Designing a minibinder against toxin RelE1 from Brevundimonas

Target sequence: MNYRVRLLPPARSDLIRVSNFLAEVSPGAALRAADVLDKALRTLAMFPERAPKNRIGGRDMIVRFGQAGYVIRYRVVGADVIVTRIFHTLEDRSA

Starting binder: MSLKELVELFKKLLKEVKKGGGDSKEDLRIVMRVAAKATENSDSEEDRELIKELRKLAFEGIIVIYSQEQ

Here is the predicted structure of the unmutated complex.
């Protein structure tokens, strides 16, 4: 593992929002989603260039969970993986 | 381990990681996985509130783990 994964403030806010949204549906599913997200972030620390580049100079990693999933939007800067946003797949896939 | 015990352990580990405890990060991840498994079939009202608390702690755990400098 050679990269440090860091969450920018917007991504931290996104996590809170996703957590609250999932709690309305299923608190147990929210717990499993947290584990899945942590594993995805650990994967970025090891293999940050596997996900394709997006149009805005960053990368989007798709993380599947149930019928939907998450998009982790990030940039690679030196030895850092800078996570800028985390979306639910139905929220903002065109931005 | 009961859900109440998991909540207390989770809170303790969050405190340790905030102090820069690198070893506590892996323990926090383990507790997160154990909590997710322990809650798979829970449907009681008492367990629901504990699961909500565990969920908040888990997401806070992700933020803390990936907000450390160094």
């Amino acid at each position: 593992m050679n990269y440090r994964v860091r969450l920018l403030p917007p991504a931290r806010s996104d996590l809170i929002r996703v957590s609250n949204f999932l709690a309305e549906v299923s608190p147990g599913a929210a717990l499993r989603a947290a584990d899945v997200l942590d594993k995805a972030l650990r994967t970025l620390a090891m293999f940050p260039e596997r996900a394709p580049k997006n149009r805005i100079g960053g990368r989007d990693m798709i993380v599947r969970f149930g019928q939907a999933g998450y998009v982790i939007r990030y940039r690679v800067v030196g030895a850092d993986v800078i996570v800028t946003r985390i979306f639910h797949t139905l929220e903002d896939r065109s931005a | 381990m009961s859900l109440k015990e998991l909540v207390e352990l989770f809170k303790k580990l969050l405190k340790e990681v905030k102090k820069g405890g690198g070893d506590s990060k892996e323990d926090l991840r383990i507790v997160m996985r154990v909590a997710a498994k322990a809650t798979e079939n829970s449907d009681s009202e008492e367990d629901r509130e504990l699961i909500k608390e565990l969920r908040k702690l888990a997401f806070e755990g992700i933020i803390v783990i990936y907000s450390q400098e160094q």

Every structure here is a prediction, and every statement about binding is inferred from those predictions, with nothing measured.

Variant 1. Arg55Trp is expected to make little difference relative to the parent, meaning the best design so far, here the starting binder. In the binder's third helix, Arg55 hydrogen bonds to the side chain and backbone of target Ser19. Tryptophan gives up those bonds but spreads over target Ser19, Asn20, Ala23, Pro27, Ala30 and Leu31. The broader nonpolar contact may offset the lost polar ones. The parent stays.

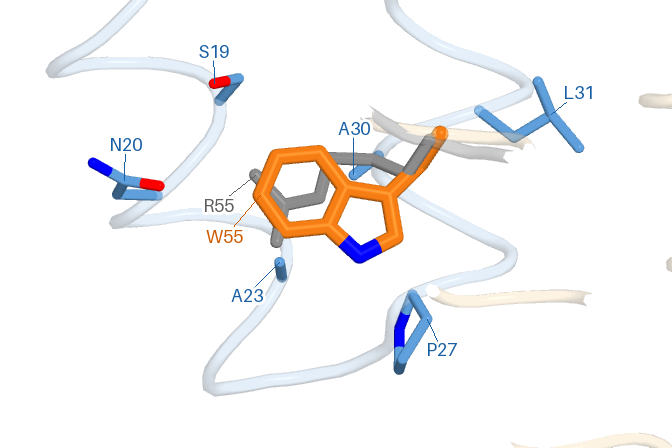
Arg55Trp beside target Ser19, Ala23, Pro27 and Leu31, with the old side chain gray, the new one orange and target residues blue. The close-ups each come from a single predicted structure, whose polar contacts are dashed; the text counts only contacts that most of the models share.

Variant 2. Met32Asp/Gln70Asp is expected to hurt. Met32, in the binder's second helix, rests against target Ala34; aspartate loses that contact and brings a negative charge near target Asp35. At the binder's C-terminus, Asp70 gains salt bridges to target Arg4 and Arg6, while binder residues 36, 55 and 66 each lose some contact. Repulsion at position 32 plausibly outweighs the gain at the tail, though the changes are not tested separately. Neither is kept.

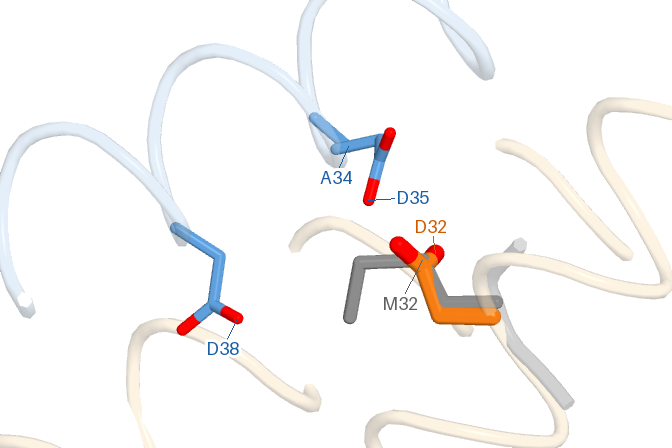
Met32Asp with target Ala34, Asp35 and Asp38.

Variant 3. With Arg29Met/Phe59Arg, the changes are expected to hurt badly. The binder can no longer be placed reliably on the target, so only the old contacts offer clues. Arg29, in the second helix, forms a salt bridge with target Asp38, which methionine cannot do. Phe59, in the third, sits among target Leu15, Ser19, Ala30, Ala34 and Leu37, a mostly nonpolar patch where burying a charge should be costly. Either change could be responsible, and both are dropped.

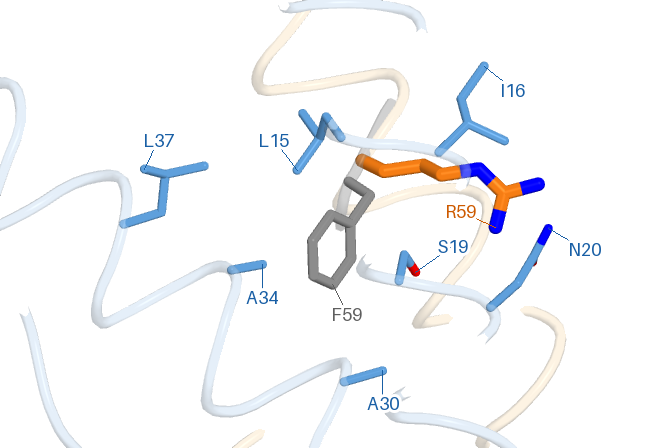
Phe59Arg among target Leu15, Ser19, Ala30, Ala34 and Leu37.

Variant 4. Ile63Ala/Gln70Trp is expected to hurt. In the binder's third helix, Ile63 lies against target Arg12 and Leu15, which the short alanine only grazes. Binder Ser67 also loses its hydrogen bond to target Arg12. Trp70 finds new contact with target Arg6 and Leu8, but bulk at the end of the chain may be poor compensation for a gap along the helix. The parent is unchanged.

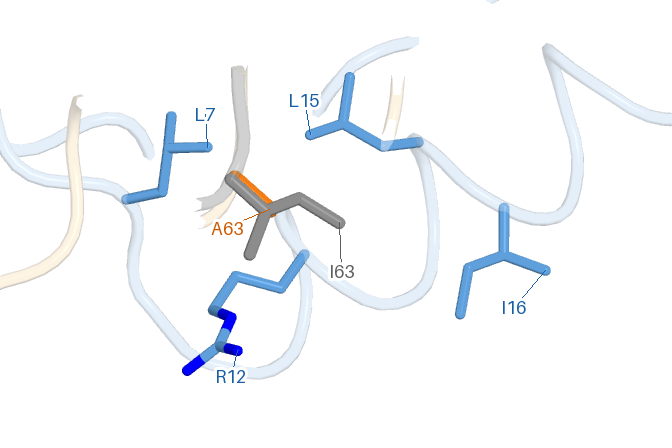
Ile63Ala near target Leu7, Arg12, Leu15 and Ile16.

Variant 5. Ala58Leu/Ile63Glu is expected to hurt severely, and no dependable binding position emerges. Ala58, in the binder's third helix, makes only glancing contact with target Leu31 and Ala34, yet there may not be room for a leucine. Glutamate at 63 might pair with target Arg12, but it would also put a charge against target Leu15. Crowding and charge burial are both possible explanations, and the pair is discarded.

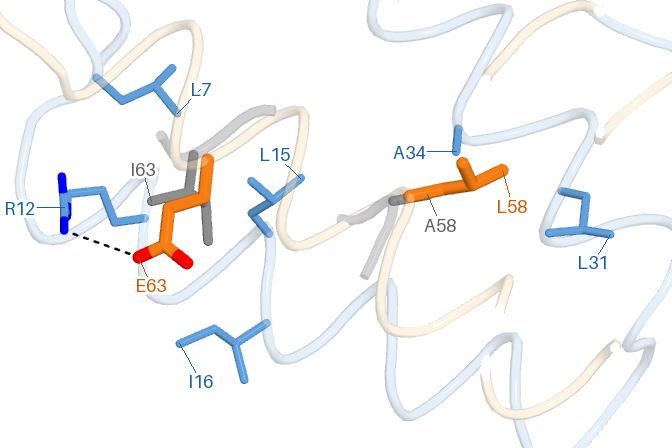
Ile63Glu/Ala58Leu with target Arg12, Leu15, Leu31 and Ala34.

Variant 6. Glu69Asp is expected to leave binding about where it is. Glu69, in the binder's tail, forms a salt bridge with Arg6 on a target strand. Aspartate preserves that bridge and adds a backbone hydrogen bond involving target Arg4. Either length of acid seems to serve here, and the parent keeps its glutamate.

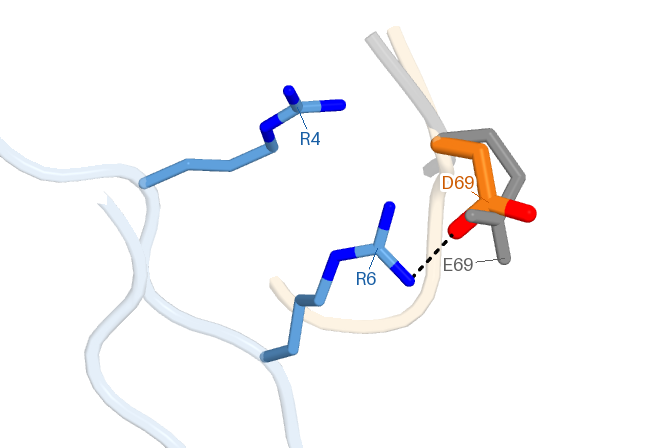
Glu69Asp beside target Arg4 and Arg6.

Variant 7. Arg29Lys/Lys52Pro is expected to hurt. Lysine at 29 loses arginine's salt bridge to target Asp38 and its close fit against Asp38 and Arg42, while staying near the like charge of Arg42. Pro52 loses contact with target Pro27, and proline may also strain the binder's third helix. Binder Ala36 and Arg55 lose some contact too. A new salt bridge from binder Glu40 to target Arg32 does not appear to cover these losses, so neither change stays.

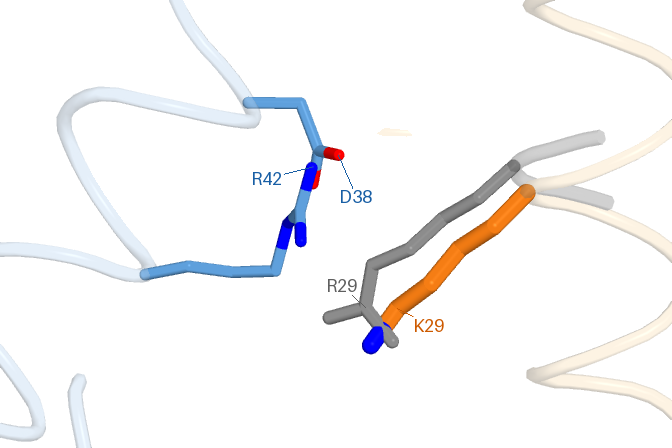
Arg29Lys with target Asp38 and Arg42.

Variant 8. For Arg33Glu/Ser67Val, the prediction is that the changes hurt. Reversing the charge at 33, in the binder's second helix, turns a salt bridge with target Asp35 into a likely repulsion. Near the end of the third helix, Val67 trades serine's hydrogen bond to target Arg12 for nonpolar contact with Leu7 and Arg12. Binder Lys52 also slips off target Pro27. Both changes remove a polar interaction, so the cost cannot be assigned to one. The parent stands.

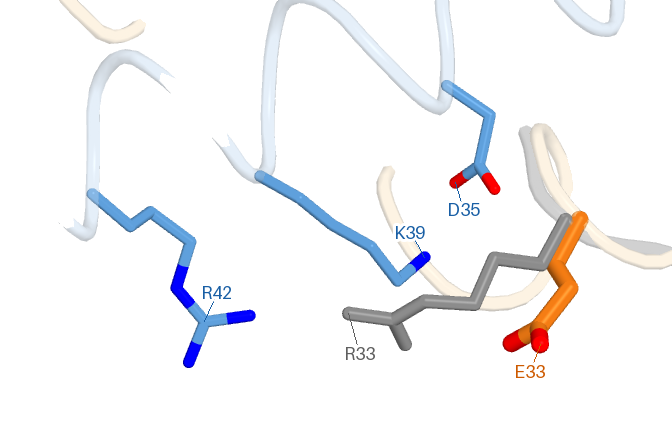
Arg33Glu near target Asp35, Lys39 and Arg42.

Variant 9. Arg33Asp/Glu69Gln is also expected to hurt. Asp33 makes no lasting contact with the target, so the bridge to target Asp35 is gone, and the neutral Gln69 only brushes target Arg6. Binder Ala36, Ile51 and Arg55 lose contacts as well. Removing charge pairs at separate parts of the interface probably loosens the fit, and neither change is adopted.

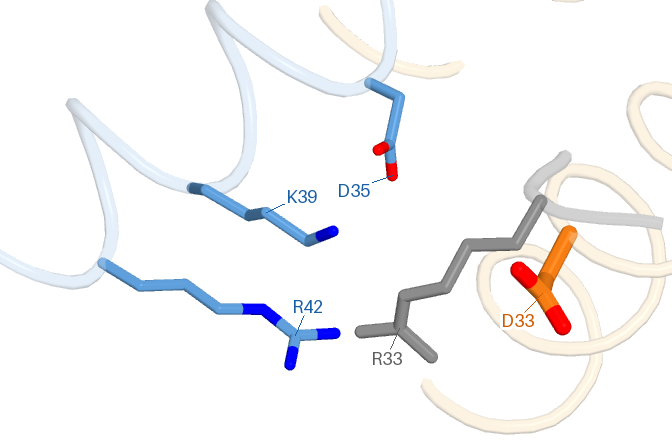
Arg33Asp with target Asp35, Lys39 and Arg42.

Variant 10. On its own, Arg29Lys is expected to hurt. As in variant 7, the salt bridge to target Asp38 disappears while the positive charge stays close to target Arg42. Charge alone therefore seems insufficient: arginine's longer reach and flat guanidinium group probably let it engage Asp38 while lying against Arg42. Arg29 remains in the parent.

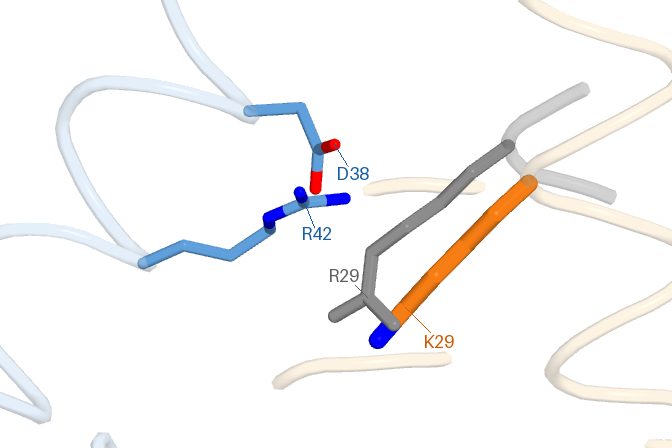
The single change Arg29Lys beside target Asp38 and Arg42.

Variant 11. Met32Arg is expected to help a great deal. Methionine touches only target Ala34, whereas arginine keeps that contact and forms salt bridges with target Asp35 and Asp38. Those acids lie about a turn apart on one helix, well placed to share a guanidinium group. This charge match likely explains the gain, and it fits the poor showing of the variant carrying aspartate here. Elsewhere, binder Ile62 gains contact with target Leu15, and binder Ala36 draws away from target Leu31 and Arg32. This variant becomes the parent.

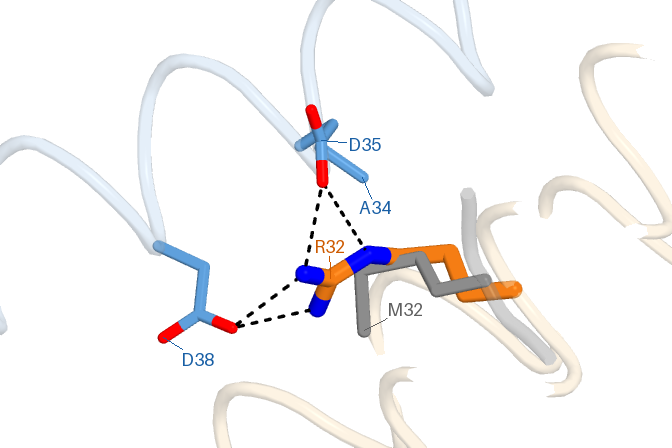
Met32Arg with target Ala34, Asp35 and Asp38.

Variant 12. Against the new parent, Arg32Met/Tyr66Phe is expected to hurt badly. Restoring methionine removes the bridges to target Asp35 and Asp38. Phe66, late in the binder's third helix, still nestles against target Val5, Leu7 and Leu41, but it has no hydroxyl to offer Asp38, and the backbone hydrogen bond with Leu7 is lost too. Given variant 11, the reversion could account for much of the drop, leaving the hydroxyl's own value uncertain. The parent keeps Arg32 and Tyr66.

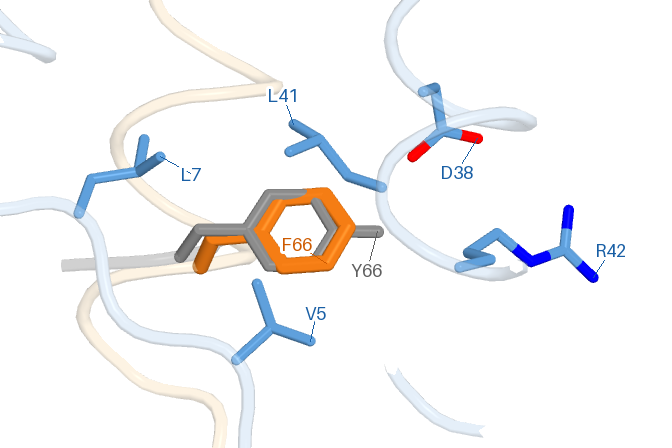
Tyr66Phe among target Val5, Leu7, Asp38 and Leu41.

Variant 13. Ile51Leu/Ser67Gln is expected to hurt. In this parent, Ile51 of the third helix has no consistent contact with the target, and leucine reaches target Pro27. Binder Thr39 and Arg55 also gain contacts, with target Gly28 and Asn20 respectively. However, Gln67 loses serine's hydrogen bond to target Arg12, and binder Tyr66 loses its backbone bond with target Leu7. The losses at that end of the helix may matter more than the gains, and both changes are left behind.

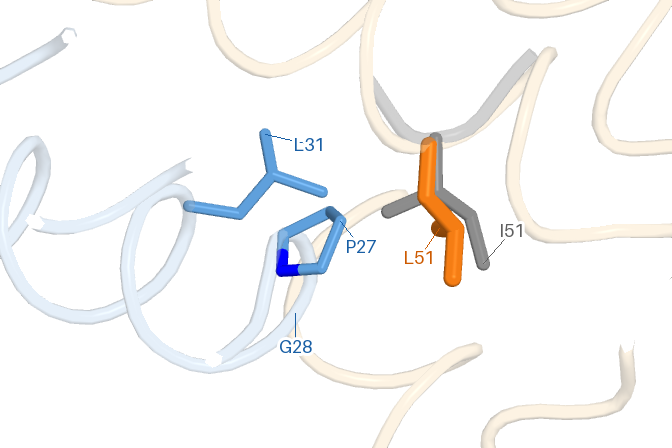
Ile51Leu near target Pro27, Gly28 and Leu31.

Variant 14. Arg29Asn is expected to hurt substantially. The short, neutral asparagine hardly reaches target Asp38 or Arg42 and forms no salt bridge. The binder's surrounding contacts also shift: Arg33 loses its bridge to target Asp35, Ala35 leaves target Leu31, and Ile62 moves from target Leu15 to Asp38. Binder Glu26 pairs with target Arg42, apparently without making up the difference. Arg29, which stays, may help hold the whole second helix in position.

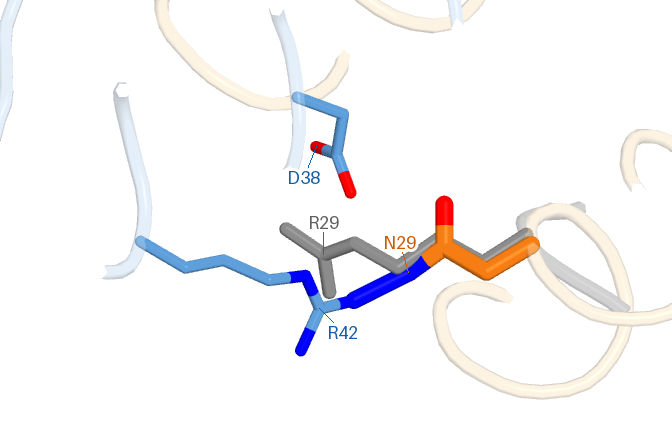
Arg29Asn with target Asp38 and Arg42.

Variant 15. Arg29Ser is expected to hurt, though less than asparagine does. Serine cannot bridge to target Asp38 either, and the same shifts appear at binder Glu26, Ala35 and Ile62. It does hydrogen bond to target Arg42, and binder Arg33 keeps its bridge to target Asp35, which may explain the smaller penalty. The parent again retains arginine.

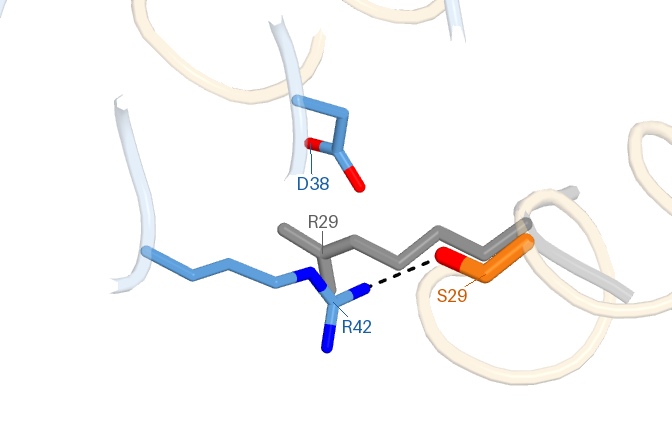
Arg29Ser next to target Asp38 and Arg42.

Variant 16. The change Phe59Leu is expected to hurt. The phenyl ring spans target Leu15, Val18, Ser19, Ala30, Ala34 and Leu37, while leucine holds on to just Leu15 and Ser19. Binder Ile62 picks up target Leu37 and binder Glu40 pairs with target Arg32, but binder Ala35 loses target Leu31. Since both side chains are hydrophobic, the site seems to need size and shape as well. Phe59 stays.

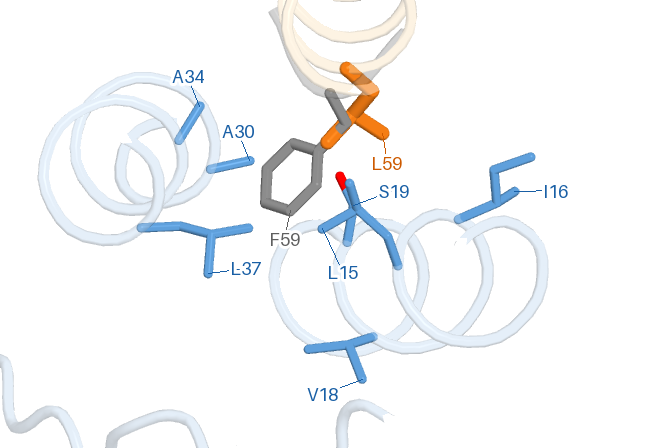
Phe59Leu among target Leu15, Val18, Ser19, Ala30, Ala34 and Leu37.

Variant 17. Leu3Phe is expected to have essentially no effect. Position 3 is in the binder's first helix, and neither side chain engages the target. A salt bridge appears between binder Glu40 and target Arg32, but the contacts give no clear link to this change. The parent carries on as it is.

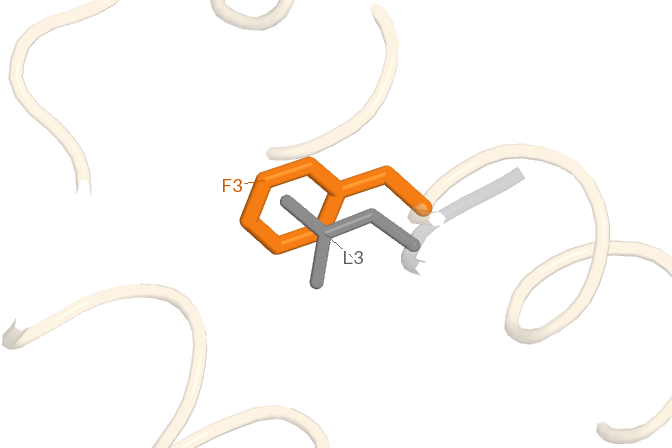
Leu3Phe, with no target residue close enough to be drawn.

Variant 18. Ala36Ile/Arg55Met is expected to help. In the binder's second helix, Ala36 only skims target Leu31, whereas isoleucine reaches target Leu31, Arg32 and Asp35. Met55 gives up arginine's hydrogen bonds to target Ser19 but lies across Ser19, Leu22, Ala23, Pro27, Ala30 and Leu31. Fuller nonpolar coverage around Leu31 is a reasonable explanation. Tryptophan also broadened contact at 55 without a gain, and neither change is tested alone, so the credit belongs to the pair. Both are kept.

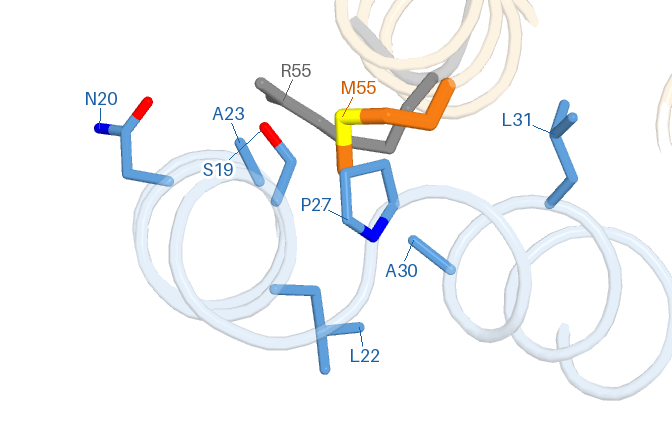
Arg55Met with target Ser19, Leu22, Ala23, Pro27, Ala30 and Leu31.

The best design overall is variant 18, which carries Met32Arg/Ala36Ile/Arg55Met. Its interface is modelled with confidence, and it is predicted to bind far better than the starting binder.

Final binder: MSLKELVELFKKLLKEVKKGGGDSKEDLRIVRRVAIKATENSDSEEDRELIKELMKLAFEGIIVIYSQEQ

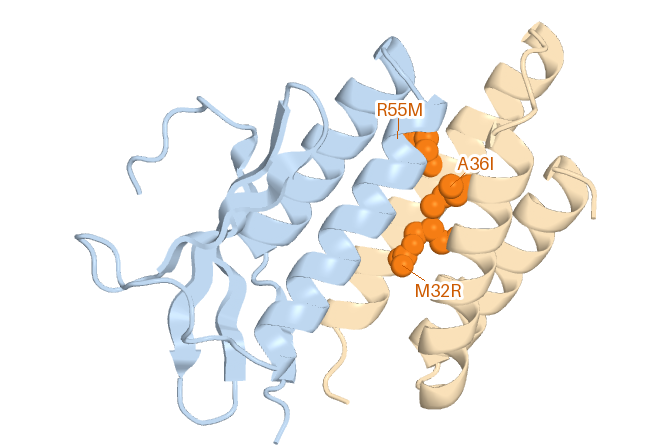
The whole final complex, with the target pale blue, the binder pale orange and the side chains that differ from the start as orange spheres.

The predictions favor a binder that pairs arginines with the target's acidic patch and fills the nonpolar surface beside it. The clearest preferences are arginine at binder position 32, bridging target Asp35 and Asp38, and arginine at 29, reaching Asp38. At 59 they favor phenylalanine over leucine for the patch formed by target Leu15, Val18, Ala30, Ala34 and Leu37. Around target Leu31, they favor Ile36 and Met55 together.

Support for the other binder positions is less direct, since it comes mostly from combined changes. The favored design has Ile63 against target Leu15, Tyr66 against target Val5, Leu7 and Leu41 with a hydrogen bond to Asp38, and Ser67 bonded to target Arg12. Either acid at 69 can pair with target Arg6.

The predictions argue against replacing Arg29, even with lysine, and against shrinking Phe59. With less certainty, they also discourage acids at 32 or 33 facing target Asp35, charges at 59 or 63, a small side chain at 63, and proline within the third helix. Extra contacts at the binder's tail do not rescue the variants that give up contacts along its helices.